# Designing a minibinder for a DNA methyltransferase

The target is methylated-DNA--[protein]-cysteine S-methyltransferase from Gammaproteobacteria.

Target sequence: MPRSAPPLIEFATTQTDFAAILIARSHKGVCTILLGDSPTQLYADLQQRLPKAQLLEQEQEQEHSLAPLLKNITDFLDKPLTPLDFTLDIQGSDFQQSVWTVLRSIPVGQTLSYSEVAERLGKPKSVRAVANACAANPLALVIPCHRILRADGGISGYRWGVERKRALLAKEQQAVQ

Starting binder sequence: REFSEFELFSLRANLRFAMQEGESKEEKLAWIEDFGEEEGFSREDLEEMAEKLLEQNPANRELYEMLKEVFQ

A model of the two together, with the target as the first chain:
Amino acid sequence: MPRSAPPLIEFATTQTDFAAILIARSHKGVCTILLGDSPTQLYADLQQRLPKAQLLEQEQEQEHSLAPLLKNITDFLDKPLTPLDFTLDIQGSDFQQSVWTVLRSIPVGQTLSYSEVAERLGKPKSVRAVANACAANPLALVIPCHRILRADGGISGYRWGVERKRALLAKEQQAVQ
Amino acid sequence: REFSEFELFSLRANLRFAMQEGESKEEKLAWIEDFGEEEGFSREDLEEMAEKLLEQNPANRELYEMLKEVFQ
């Protein structure tokens, strides 16, 4: 039995008007969610994140289909109060995971600043490191790094493009009014 | 030193964000050094990681060159 066999990662993509979406799953759970311009771009991004993994594109009518999870994501993009309830396989450093845990506590329609996240971690001087952890977010939407702003309220960046971050925030605000 | 795939990916994400958001060499440097300090990577480690990223994928050349430039 091989002990160092490359990990098998199943993935699926879909295209919406808002974004192309990729979801990937290990044997432990959903490990990657990406947004972008096209499925081809997202596959390349997945390969770069998991260069040693065996990547298997899932067809629509397979067992343990990813299609319901993709539908959950597209439903969220349409109606942001839709829960995203996935079994997750979150990989990152201890610091990264502590940041992402704080992010996941932020409700739809609310925001924190990078410095507020750093303070909640007991590391008020680590503001850029918090932003770095947001940039390394492996799971779009489920880890809601789009809900983090500069202290002045400005949008400084988003791994999947600042225009998408702006649009997500606007939609969430509208949904909670 | 040996670096995990998620450590290398994390540097790549950091470098891409620094390239997009840093308006000056000094801002890019601060981004990269704060990442290294929090994650436990020296400047030498970061340079070695960037070399490994370039070995994995030539498309990482622009990121590699930015890191070398800001460390000058």
């Amino acid at each position: 039995m091989p002990r160092s066999a490359p990990p098998l990662i199943e993935f699926a993509t879909t295209q919406t008007d808002f974004a192309a979406i990729l979801i990937a799953r290990s044997h432990k759970g959903v490990c990657t969610i990406l947004l972008g311009d096209s499925p081809t771009q997202l596959y390349a991004d997945l390969q770069q994140r998991l260069p040693k993994a065996q990547l298997l594109e899932q067809e629509q009518e397979q067992e343990h289909s990813l299609a319901p999870l993709l539908k959950n994501i597209t439903d969220f993009l349409d109606k942001p109060l839709t829960p995203l309830d996935f079994t997750l396989d979150i990989q990152g450093s201890d610091f990264q995971q502590s940041v992402w845990t704080v992010l996941r506590s932020i409700p739809v329609g609310q925001t924190l600043s990078y410095s507020e996240v750093a303070e909640r971690l007991g590391k008020p001087k680590s503001v850029r490191a918090v932003a770095n952890a947001c940039a390394a977010n492996p799971l779009a939407l489920v880890i809601p790094c789009h809900r983090i702003l500069r202290a002045d309220g400005g949008i400084s960046g988003y791994r999947w493009g600042v225009e998408r971050k702006r649009a997500l925030l606007a939609k969430e605000q509208q949904a909670v009014q | 030193r040996e670096f995990s795939e998620f450590e290398l990916f994390s540097l790549r994400a950091n470098l891409r964000f620094a390239m997009q958001e840093g308006e000056s060499k000094e801002e890019k440097l601060a981004w990269i050094e704060d990442f290294g300090e929090e994650e436990g990577f020296s400047r030498e480690d970061l340079e070695e990681m960037a070399e490994k990223l370039l070995e994995q994928n030539p498309a990482n050349r622009e990121l590699y060159e930015m890191l070398k430039e800001v460390f000058q």

Every structure and outcome here is computed, and none comes from a measurement.

## The binder's aromatic residues and their neighbors

Is the binder expected to be worse after W31F+F35Y+E39Y+Q56E than the starting design?

Prediction: Yes, it binds far worse. In the starting design, binder Trp31 rests against target Arg128 and Ala131, Phe35 meets target Asn132, Glu39 hydrogen-bonds to target Ser93, and Gln56 grazes target Pro51. The candidate cannot be placed reliably on the target, and no single mutation can be blamed. The starting design remains the parent, the best design so far and the one that receives the next mutations.

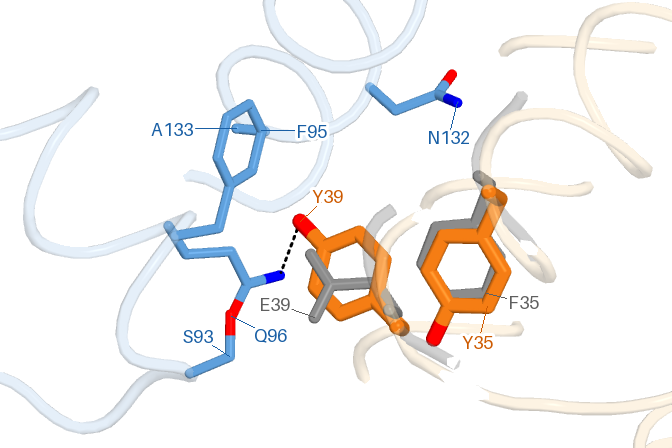
E39Y and F35Y near target Ser93, Phe95 and Asn132, with old side chains in gray, new ones in orange and target residues in blue. These views use one predicted model apiece and draw its polar contacts as dashes; the description keeps to bonds found in a majority of the models.

Does F9L improve predicted binding?

Prediction: No, it binds far worse. Phe9, on the binder's first helix, lies against target Arg49 and Arg159, whereas leucine reaches only Arg49. An aromatic ring offers a broad face to arginine's flat, charged end, and losing the contact with Arg159 probably accounts for the drop.

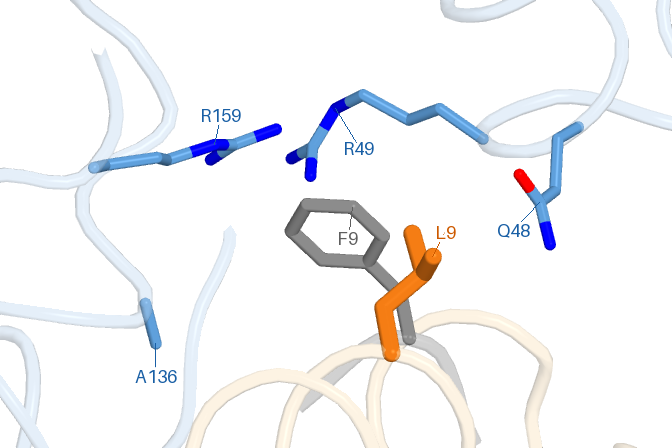
F9L beside target Arg49 and Arg159.

What does F6L+E21D+E38I+E39K do to modelled affinity?

Prediction: It lowers it sharply. The parent's Phe6 touches target Gly92 and Ser93, Glu21 meets target Ser156 and Gly157, and Glu39 hydrogen-bonds to Ser93. Binder Glu38 forms a salt bridge with target Lys123 and a hydrogen bond to Ser126, neither of which isoleucine can make. That may contribute, but the candidate's placement is too uncertain to tell.

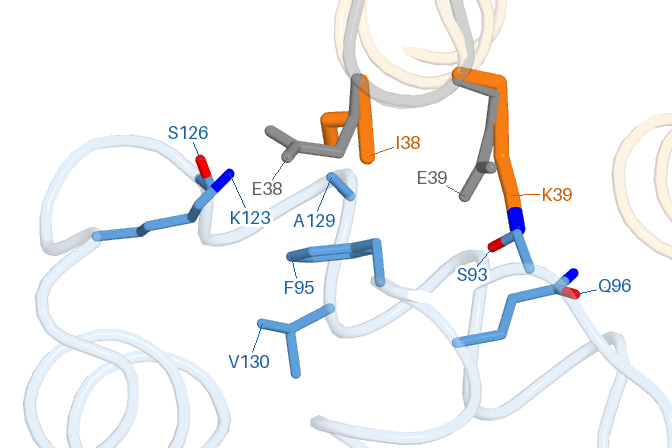
E38I and E39K, laid onto the parent's pose, near target Ser93, Phe95, Lys123 and Ser126.

Is W31F on its own expected to make a worse binder than the parent?

Prediction: No, it binds better, and this candidate becomes the parent. On the binder's second helix, Phe31 keeps tryptophan's packing against target Arg128 and the backbone hydrogen bond to target Asn132. It gives up target Ala131, and binder Phe35 eases away from Asn132. The smaller ring may fit more comfortably, though the contacts alone do not explain the gain.

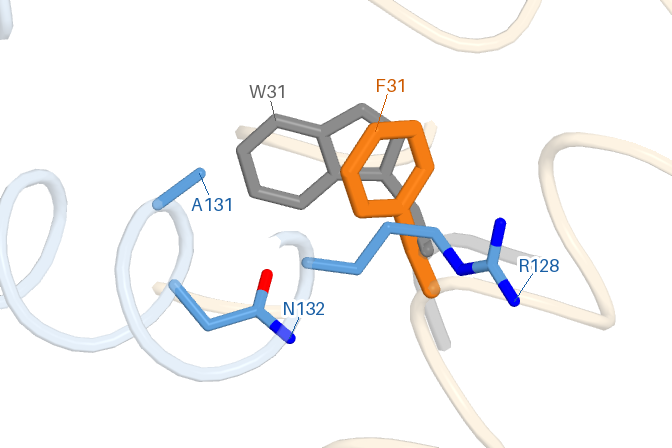
W31F beside target Arg128, Ala131 and Asn132.

## Along the binder's first helix

Does E5L strengthen computed binding?

Prediction: No, it binds far worse. Binder Glu5 sits against the target loop at Pro51 and Lys52, and so does leucine. Since the packing partners are the same, the likely loss is a negative charge near the positive lysine.

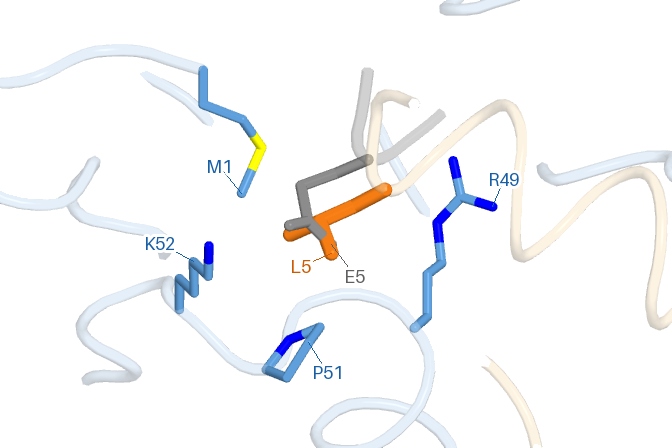
E5L near target Arg49, Pro51 and Lys52.

What does A13N do to predicted affinity?

Prediction: It lowers it greatly. Binder Ala13 lies against target Ala136, and asparagine keeps that neighbor. The contacts show no clear cause, but a larger, polar amide is plausibly a poor match for a methyl group that offers no hydrogen bond.

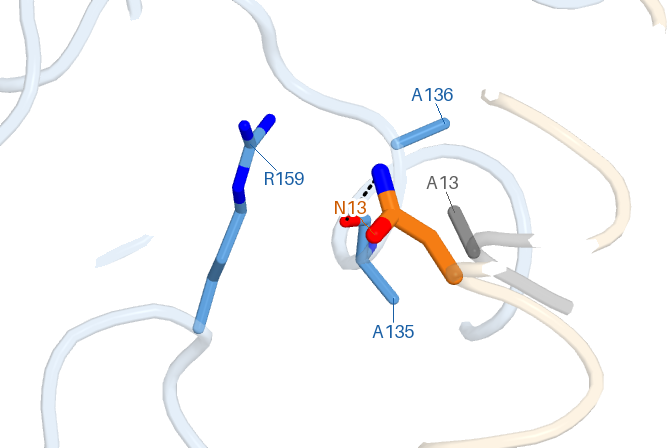
A13N beside target Ala135, Ala136 and Arg159.

Is the F9L+R12H+F17W+F35Y candidate expected to bind worse than the parent?

Prediction: Yes, far worse. In the parent, Phe9 contacts target Arg49 and Arg159, Arg12 hydrogen-bonds to target Gln48, Phe17 covers target Ala131 and Ala135, and Phe35 just brushes target Asn132. No trustworthy complex emerges for the candidate. F9L is already harmful alone, so the result says little about the other mutations.

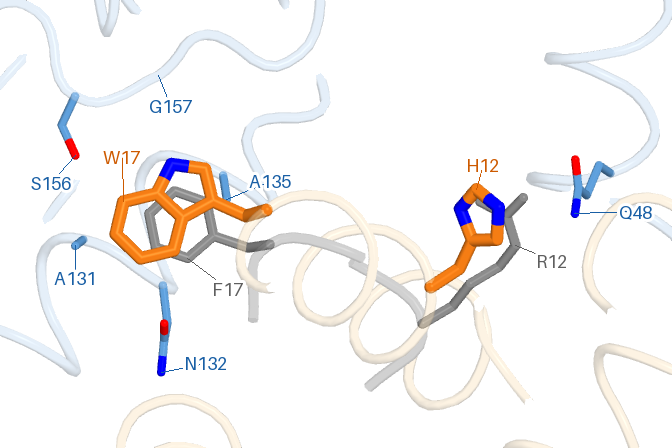
F17W and R12H with target Gln48, Ala131, Ala135 and Gly157.

Does S10Q improve modelled binding?

Prediction: No, it binds far worse. Binder Ser10 hydrogen-bonds to target Gln96, and with glutamine in its place the binder has no well-defined position on the target. Glutamine can also form hydrogen bonds, so the trouble may be its extra length in a gap that serine already spans.

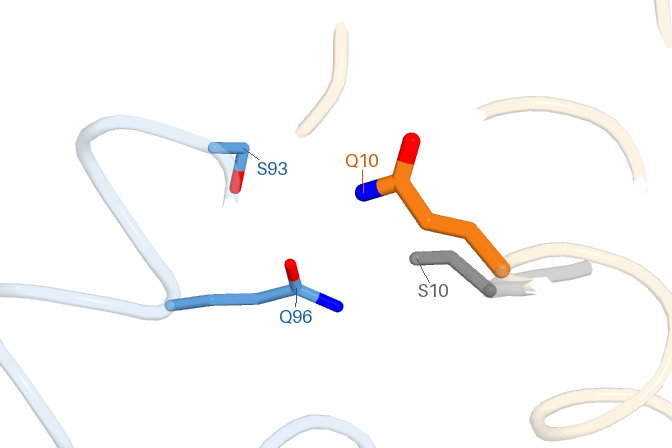
S10Q beside target Ser93 and Gln96.

What does E5D+F9Y+F31Y do to computed affinity?

Prediction: It raises it, and all three mutations pass into the parent. Binder Asp5 stays against target Pro51 and Lys52 and adds a salt bridge to the lysine. Tyr9 keeps a ring against target Arg49 and Arg159 while gaining a hydrogen bond to Arg159, and Tyr31 preserves the contacts of Phe31.

Elsewhere, binder Asn57 now meets target Gln48, and binder Arg16 comes close to the similarly charged Arg159. The new polar contacts at positions 5 and 9 are plausible sources of the gain, but their effects cannot be separated.

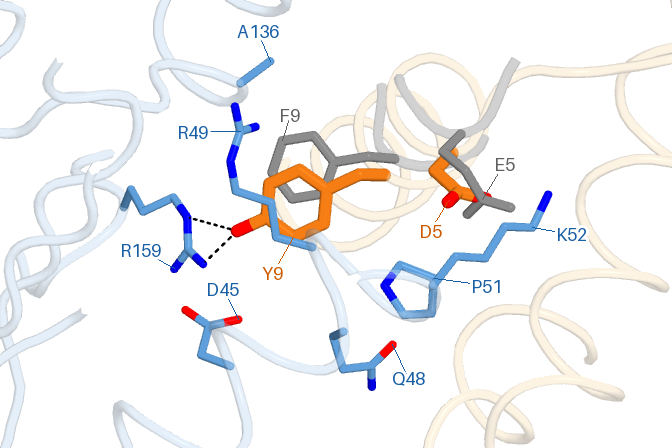
F9Y and E5D with target Arg49, Pro51, Lys52 and Arg159.

Is F6L expected to leave the binder worse than the parent?

Prediction: No, it binds about the same, and the parent keeps Phe6. The ring lies against the target loop at Gln91 and Gly92, while leucine contacts only Gln91. A smaller hydrophobic side chain appears to be enough here.

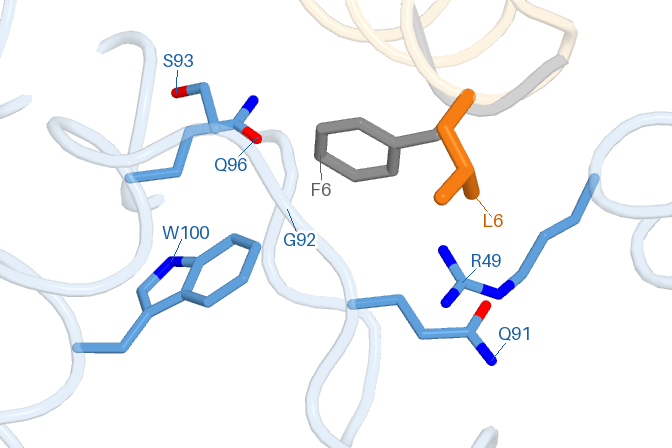
F6L near target Gln91, Gly92 and Ser93.

## Near target Gly157 and Gln48

Does E21V help predicted binding?

Prediction: Yes, binding goes up, and Val21 joins the parent. Binder Glu21 presses against target Ser156 and Gly157 and hydrogen-bonds to the Gly157 backbone, whereas valine only skims them. However, binder Arg16 no longer sits close to target Arg159. Relief of that repulsion, or of the cost of stripping water from a glutamate, may outweigh the lost hydrogen bond.

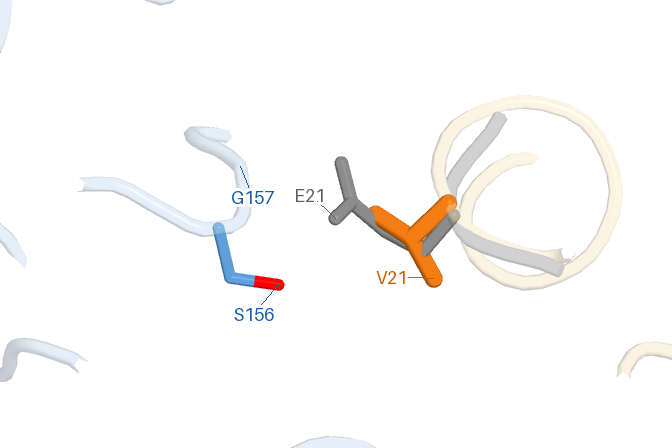
E21V beside target Ser156 and Gly157.

What does D5Y+R12N+Q20F+Q56F do to modelled affinity?

Prediction: It lowers it steeply. The mutations remove binder Asp5, which pairs with target Lys52, and Arg12, which hydrogen-bonds to target Gln48. They also put bulky rings where binder Gln20 grazes target Gly157, Tyr158 and Val162, and where Gln56 meets target Pro51. Losing the acid at position 5 echoes E5L, but without a dependable model of this complex the cause stays open.

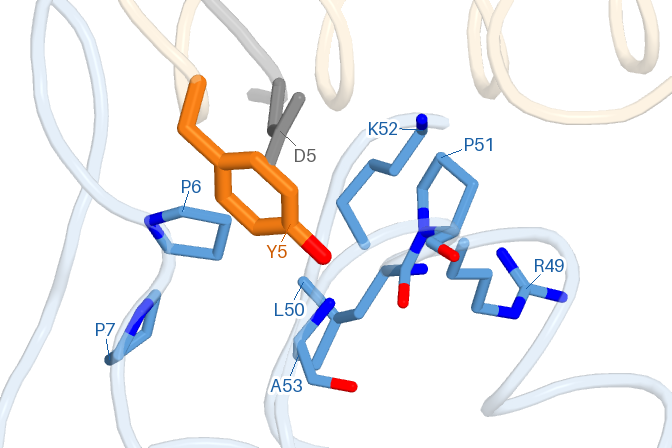
D5Y near target Arg49, Pro51 and Lys52.

Is the binder predicted to be worse than the parent after Y9H+Q20M+Y31Q?

Prediction: Yes, it binds worse. Binder His9 retains target Arg49 but loses tyrosine's packing and hydrogen bond with Arg159. Met20 stays marginal, like the glutamine it replaces, and Gln31 keeps the contacts with target Arg128 and Asn132. Binder Asn14 shifts its hydrogen bond on Asn132 and stops packing there, while Glu38 gains a hydrogen bond to target Ser126. By analogy with F9L, the lost Arg159 contact is the likeliest cause, though it is not isolated here.

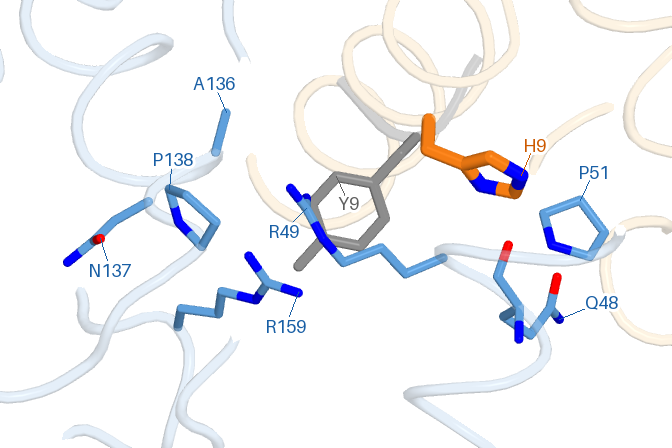
Y9H near target Arg49, Ala136 and Arg159.

Does N57D improve computed binding?

Prediction: No, binding stays about the same, and the parent keeps Asn57. Either residue in this binder loop rests against target Gln48. Aspartate adds a hydrogen bond to Gln48 while binder Asn60 loses its own, so the changes probably cancel.

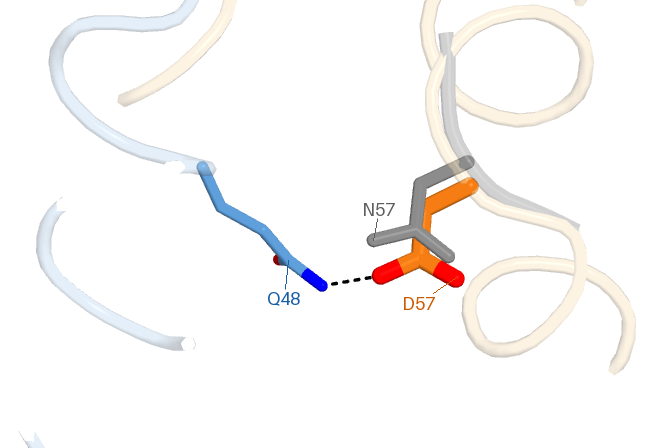
N57D beside target Gln48.

## Around target Arg159 and Asn132

What does F6L+Y9D+N14V+Q56R do to predicted affinity?

Prediction: It raises it, and this candidate becomes the parent. Binder Asp9 trades tyrosine's ring contacts and hydrogen bond for salt bridges with target Arg49 and Arg159, while still lying against Arg49. Leu6 meets target Gln91, where the preceding parent's Phe6 touches Gly92 and Ser93. Val14 stays against target Asn132 but lacks asparagine's hydrogen bond to its backbone.

Some changes look unfavorable. Binder Arg56 gives up glutamine's contact with target Pro51 and sits near the positive Lys52, while binder Arg12 approaches Arg159 and loses its hydrogen bond to target Gln48. The charge pairing at position 9 may outweigh these costs, but the gain belongs to the set as a whole.

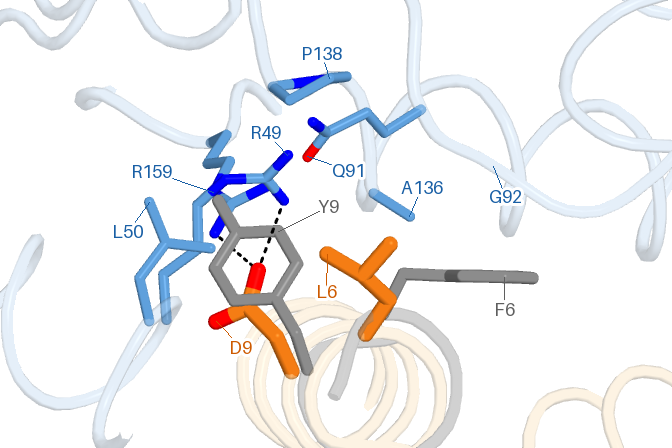
Y9D and F6L with target Arg49, Gln91, Gly92 and Arg159.

Is F17L expected to weaken the binder relative to the parent?

Prediction: No, it binds about the same, and Phe17 stays. Both side chains cover target Ala131 and Ala135, with phenylalanine also reaching target Gly157 and leucine reaching Asn132 instead. This alanine patch seems to accept either shape of hydrophobic cover.

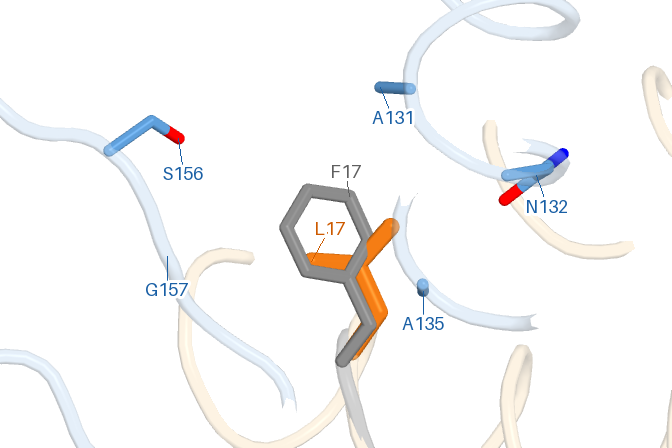
F17L near target Ala131, Asn132, Ala135 and Gly157.

Does R12Y+Q20M+Y31K strengthen modelled binding?

Prediction: No, it binds far worse, and the parent is unchanged. Binder Tyr12 still touches target Gln48 but loses arginine's salt bridge to target Asp45. Lys31 keeps the backbone hydrogen bond to target Asn132 but no longer lies against Arg128, whose charge may repel it. Met20 again makes only glancing contact. New contacts from binder Arg56 to target Pro51 and from binder Asn57 to Gln48 do not compensate, and the losses at positions 12 and 31 are both plausible causes.

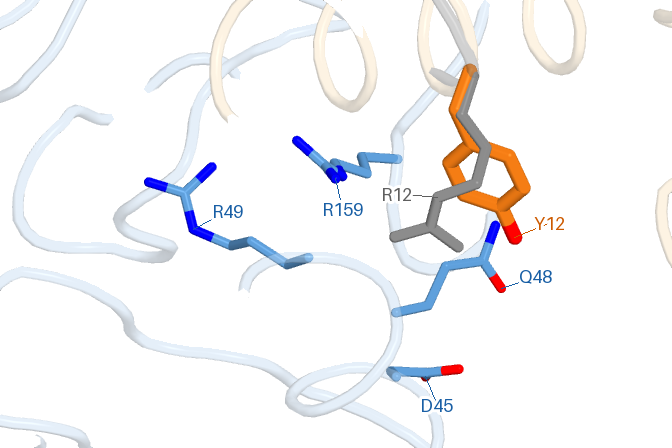
R12Y beside target Asp45, Gln48, Arg49 and Arg159.

## The whole interface

The best design overall carries E5D+F6L+F9D+N14V+E21V+W31Y+Q56R relative to the start. It is predicted to bind far better than the starting design, and its interface is modelled with confidence.

Final binder sequence: REFSDLELDSLRAVLRFAMQVGESKEEKLAYIEDFGEEEGFSREDLEEMAEKLLERNPANRELYEMLKEVFQ

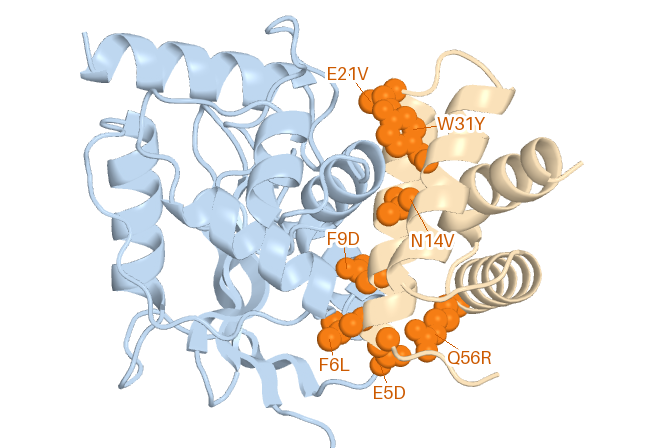
The final complex, with the target in pale blue, the binder in pale orange and side chains that differ from the start as orange spheres.

What does this target want from a binder?

The predictions favor a first helix that complements the target's positive charges. That means an acid at binder position 5, beside target Lys52, and a residue at position 9 that engages both target Arg49 and Arg159. Phenylalanine and tyrosine do so with a ring, and aspartate, in the best design, does so with charge. Binder Ser10 and Ala13 are favored as small residues facing target Gln96 and Ala136. Positions 6 and 17 accept either phenylalanine or leucine, and position 21 does better with valine than with glutamate.

On the second helix, the predictions favor a single aromatic ring at position 31, against target Arg128. The best design also has salt bridges from binder Asp34 to that arginine, from Glu38 to target Lys123 and, on the first helix, from Arg12 to target Asp45. Binder Glu39 hydrogen-bonds to target Ser93. None of these charged binder residues is tested alone.

The predictions argue against leucine at positions 5 and 9 and larger amides at 10 and 13. Less certainly, they disfavor lysine at 31 and the replacement of Arg12, Glu38 or Glu39, changes seen only in combination with others.